# A minibinder against a TetR family transcriptional regulator

The starting design was an 81-residue minibinder that laid two helices across a largely helical surface of a TetR family transcriptional regulator.

Target sequence: MTTSAERLAPRTVEGVVARMRALGAALPPRDGVAVFNRVYLAVTEEVGRRIGDGSFQDPAATEDLDVRFAARYLAAVDAVAAGRRPPACWRPLFQLRRHPAVRPLQFALARCGN

Starting design: EELSPSQEKDILQLFEIKLEFFLKYLLKLFSDGFDPFFVFVSLKILFDAFEELVSSEPVKSKLYKEFRKFDRKLEEEAKKQ

All structures and binding outcomes described here were computed, and none was measured.

The binder's first helix ran from the target loop around F56 to target V35 and V39, with binder K18 forming a salt bridge to target D66. The second helix covered target F36, F69, W90 and L96, and paired binder E52 with target R72. Each candidate made one change to the working design, the best design up to that point.

## Along the two helices

K44→E, in the binder's second helix, left predicted binding unchanged. Neither side chain kept a stable contact with the target, which may explain why reversing the charge mattered so little. The change was not kept.

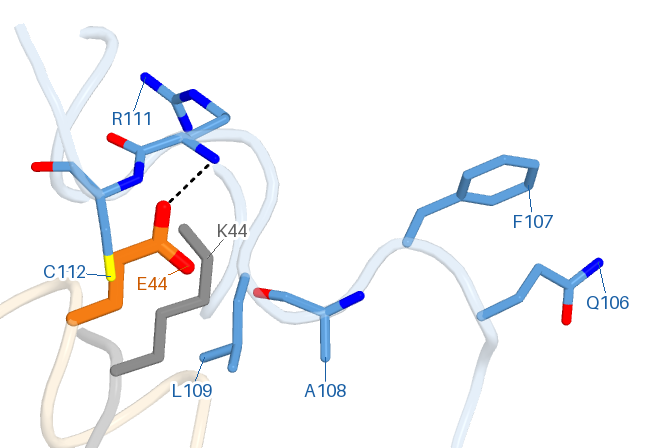
Binder K44→E near target F107, R111 and C112, with the old side chain gray, the new one orange and target residues blue. Dashes in these pictures mark polar contacts in a single prediction; a bond that most other predictions lack is treated as absent in the text.

With I17→F, in the first helix, predicted affinity held steady. The ring retained isoleucine's contacts with target R50 and F56 and reached S55, but binder Q13 lost its hydrogen bond to the S55 backbone. Isoleucine stayed.

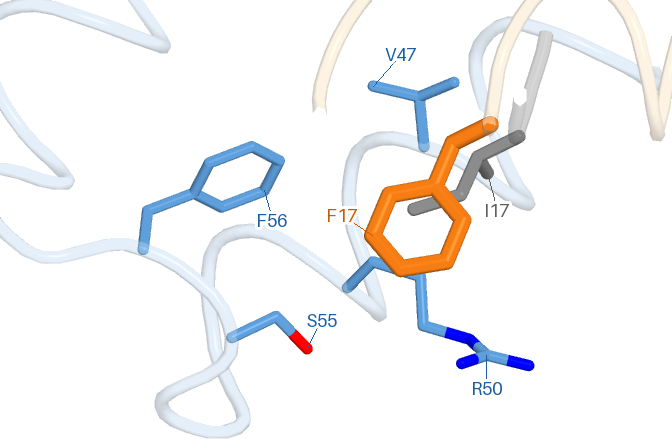
Binder I17→F with target V47, R50, S55 and F56.

F37→Y, early in the second helix, made no appreciable difference to predicted binding and was set aside. Phenylalanine had only grazed target A101, whereas tyrosine rested against target L96. Binder D71 and E75 also formed salt bridges with target R111, without evident benefit.

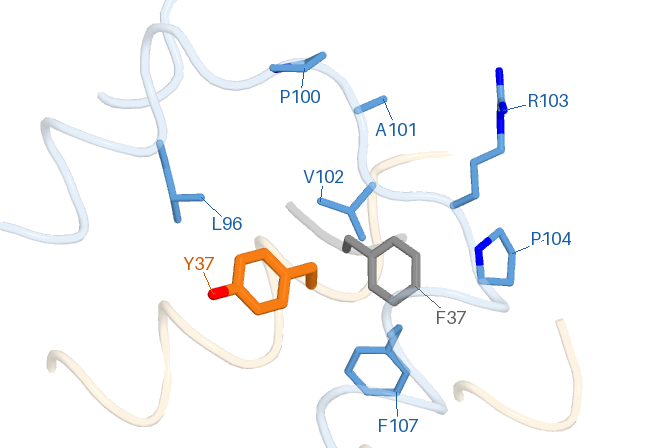
Binder F37→Y with target L96, A101 and V102.

Predicted binding was unchanged by D48→E, also in the second helix. Aspartate had lain at the fringe of target C89, and the longer glutamate met target G113 instead. The working design retained aspartate.

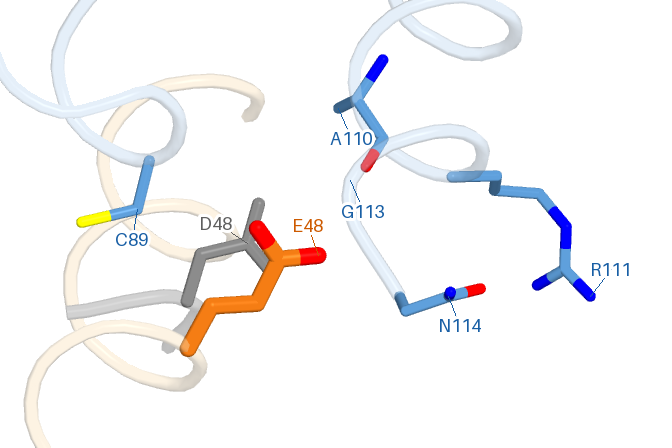
Binder D48→E with target C89, R111 and G113.

The I45→V candidate was predicted to bind about as tightly as the working design and was not adopted. Valine, one carbon smaller, still touched target W90 and P92 but no longer reached L93. A new contact between binder V41 and target P92 may have compensated.

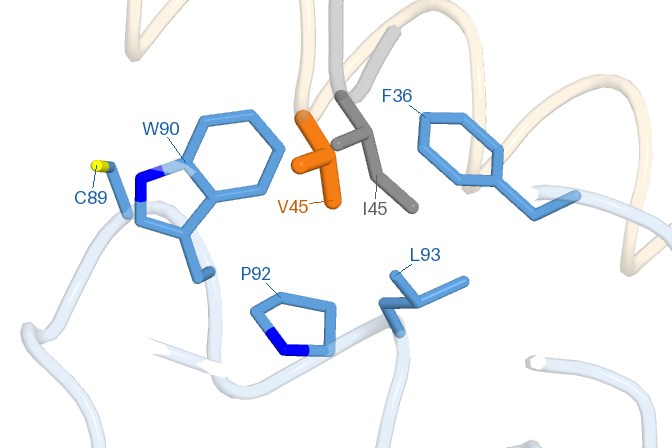
Binder I45→V with target W90, P92 and L93.

L14→W, in the first helix, left predicted affinity level. Tryptophan preserved leucine's contacts with target F56, T62, L65 and D66, reached F69, and hydrogen-bonded to D66. The site apparently had room for a large ring without rewarding it, and leucine remained.

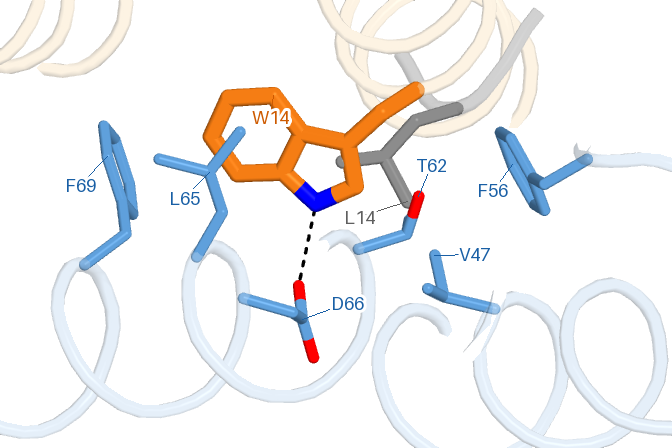
Binder L14→W with target F56, T62, L65, D66 and F69.

V41→S, in the second helix, improved predicted binding and entered the working design. Serine lay against target L96 just as valine had, while on the first helix binder K24 gained a salt bridge to target E46. A smaller, polar side chain may have let the helices settle differently, but the local contacts did not explain the gain.

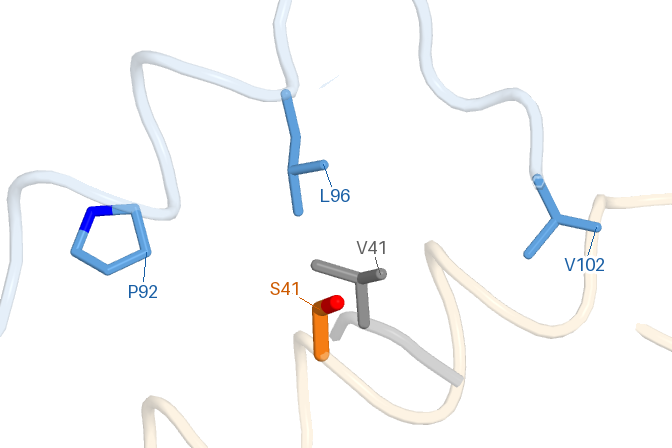
Binder V41→S with target P92, L96 and V102.

## Around target L65 and C89

With L53→Y, in the second helix, predicted binding was unchanged. Tyrosine stayed against target F69 and R72, added L65 and R68, and hydrogen-bonded to the L65 backbone. Losses elsewhere, including the bridge from binder K24 to target E46, may have offset this. Leucine was retained.

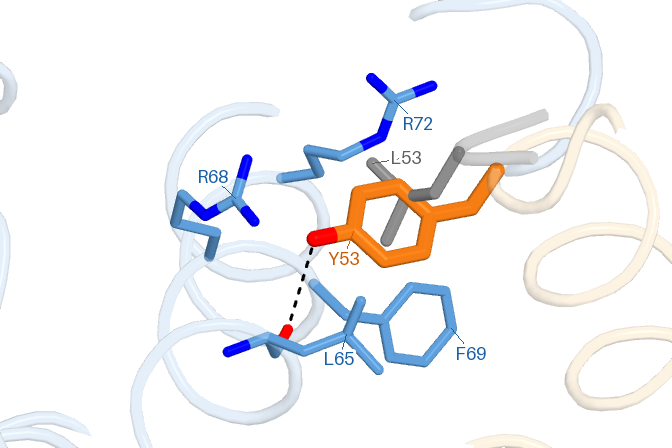
Binder L53→Y with target L65, R68, F69 and R72.

D48→E, now made alongside binder S41, reduced predicted binding and was dropped. Both acids merely brushed target C89, while binder F22 lost touch with target F36. The cause was unclear, but a change that had been neutral in one background was unfavorable in another.

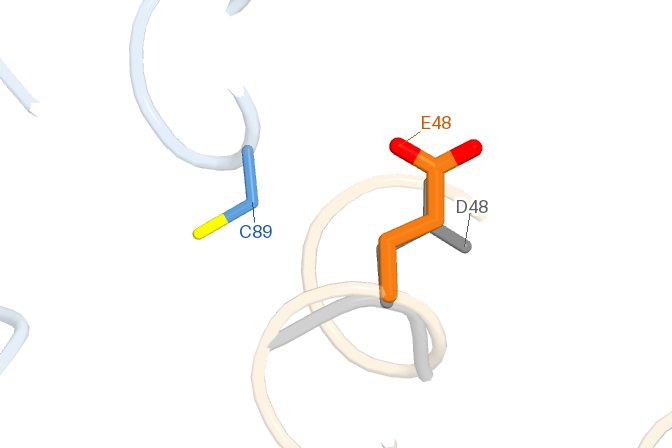
Binder D48→E with target C89.

Predicted affinity neither rose nor fell appreciably with D10→L, early in the first helix. Aspartate had hydrogen-bonded to the backbone of target Q57 and D58, whereas leucine turned to target A61 and L65. Nonpolar packing seemed to substitute for polar anchoring about evenly, and aspartate stayed.

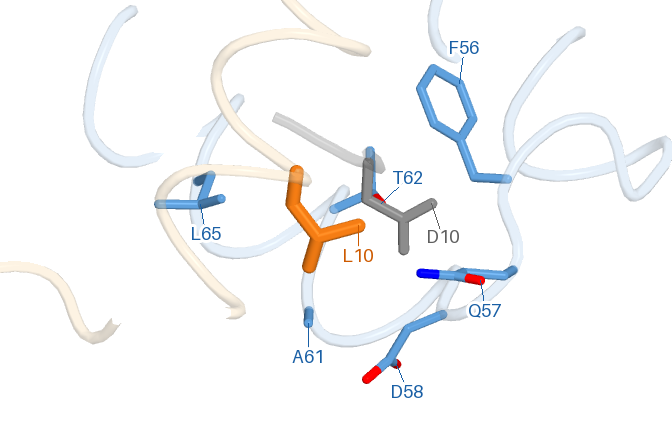
Binder D10→L with target Q57, D58, A61 and L65.

## The middle of the first helix

The F22→L candidate was predicted to bind more weakly and was discarded. Phenylalanine had spanned target F36, V39, Y40 and V43, of which leucine reached only V43. Binder K24 also lost its salt bridge. The broad aromatic ring probably covered this hydrophobic patch in a way the smaller side chain could not.

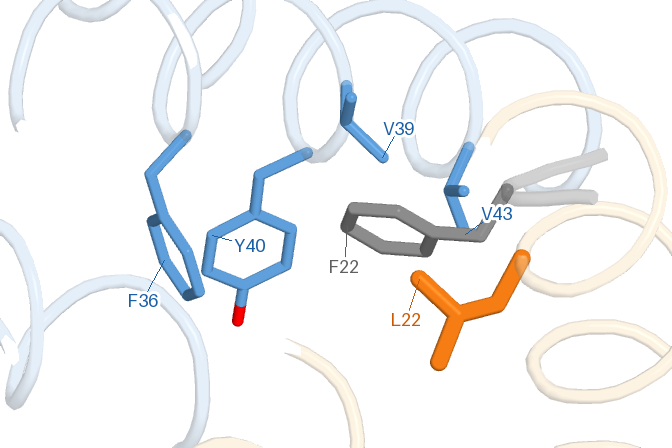
Binder F22→L with target F36, V39, Y40 and V43.

Predicted affinity fell with E20→D, so glutamate stayed. It had just reached target R50, while aspartate made no lasting target contact. Shortening the acid may have weakened a loose electrostatic attraction, although binder F22 also parted from target F36.

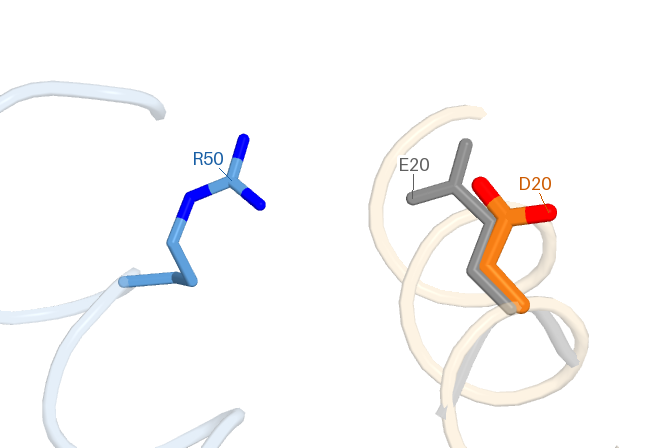
Binder E20→D with target R50.

## The second helix over target F69 and W90

L46→I was predicted to boost binding and joined S41 in the working design. Leucine had contacted target F69, whereas isoleucine touched both F69 and F36, the latter no longer contacted by binder F22. Branching closer to the backbone probably fitted the same nonpolar volume better between the two target rings.

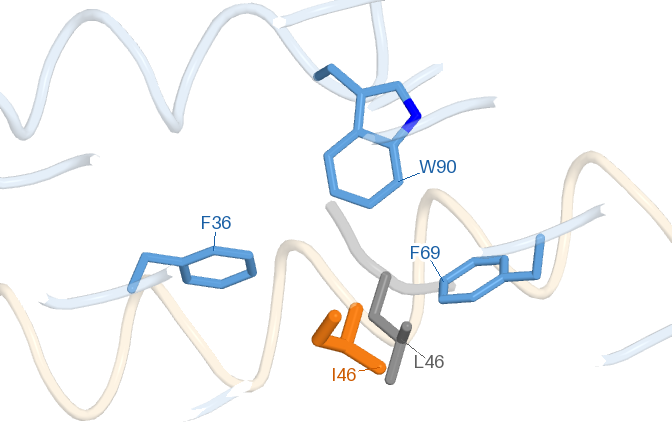
Binder L46→I with target F36, F69 and W90.

E52→D left predicted binding unchanged and was not carried forward. The shorter acid preserved both the salt bridge to target R72 and the contact with target C89, suggesting that either length could deliver the charge.

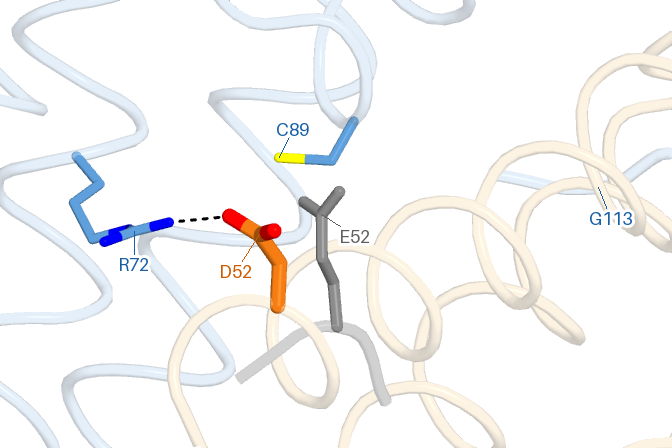
Binder E52→D with target R72, C89 and G113.

I45→M was expected neither to enhance nor to reduce affinity. Flexible methionine held on to target W90 and L93 and traded P92 for F36, while binder S41 lost contact with target L96. The site seemed to accept several nonpolar shapes, and isoleucine remained.

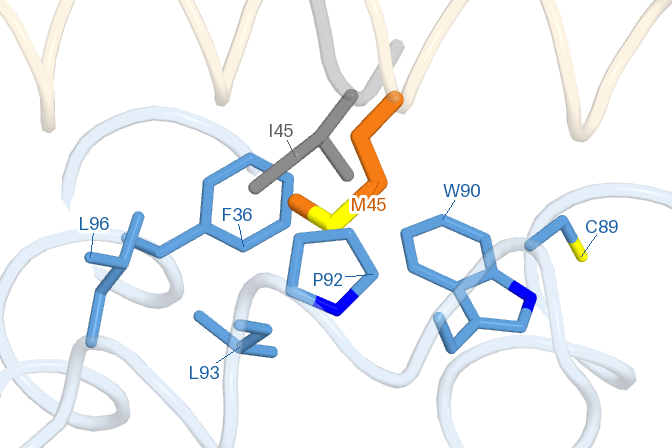
Binder I45→M with target F36, W90, P92 and L93.

## The first helix beside target R50

With I17→V, predicted affinity stayed about the same, and isoleucine was kept. Valine still touched target R50 but exchanged F56 for V47, and binder E20 formed a salt bridge with R50. As with phenylalanine, a different size rearranged contacts to no clear advantage.

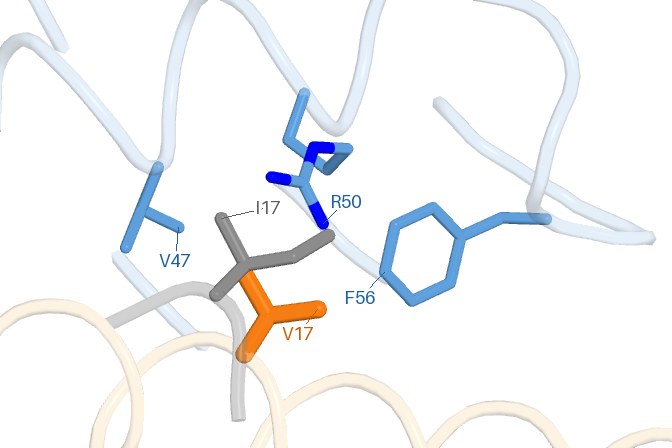
Binder I17→V with target V47, R50 and F56.

## The whole interface

The best design overall carried V41→S and L46→I. It was predicted to bind far more tightly than the starting design, and its interface was modelled with confidence.

Final design: EELSPSQEKDILQLFEIKLEFFLKYLLKLFSDGFDPFFVFSSLKIIFDAFEELVSSEPVKSKLYKEFRKFDRKLEEEAKKQ

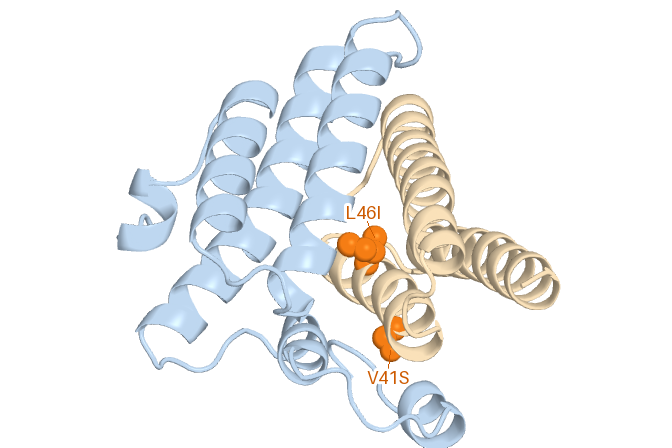
The final complex, with the target pale blue, the binder pale orange and the changed side chains, S41 and I46, as orange spheres.

The predictions favored a hydrophobic core with an aromatic ring at binder position 22, over target V39, Y40 and V43, and isoleucine at position 46, against target F36 and F69. Beside target L96, they preferred serine to valine at position 41. Binder positions 14, 17, 45 and 53 supplied further packing and tolerated the other hydrophobic or aromatic side chains tried.

Around that core, the favored design paired binder K18, K24 and E52 with target D66, E46 and R72, respectively, with either acid serving at position 52. The predictions argued against shrinking binder F22 to leucine, shortening E20 to aspartate, or lengthening D48 to glutamate once S41 was present. Larger rings that simply touched more of the target brought no predicted gain.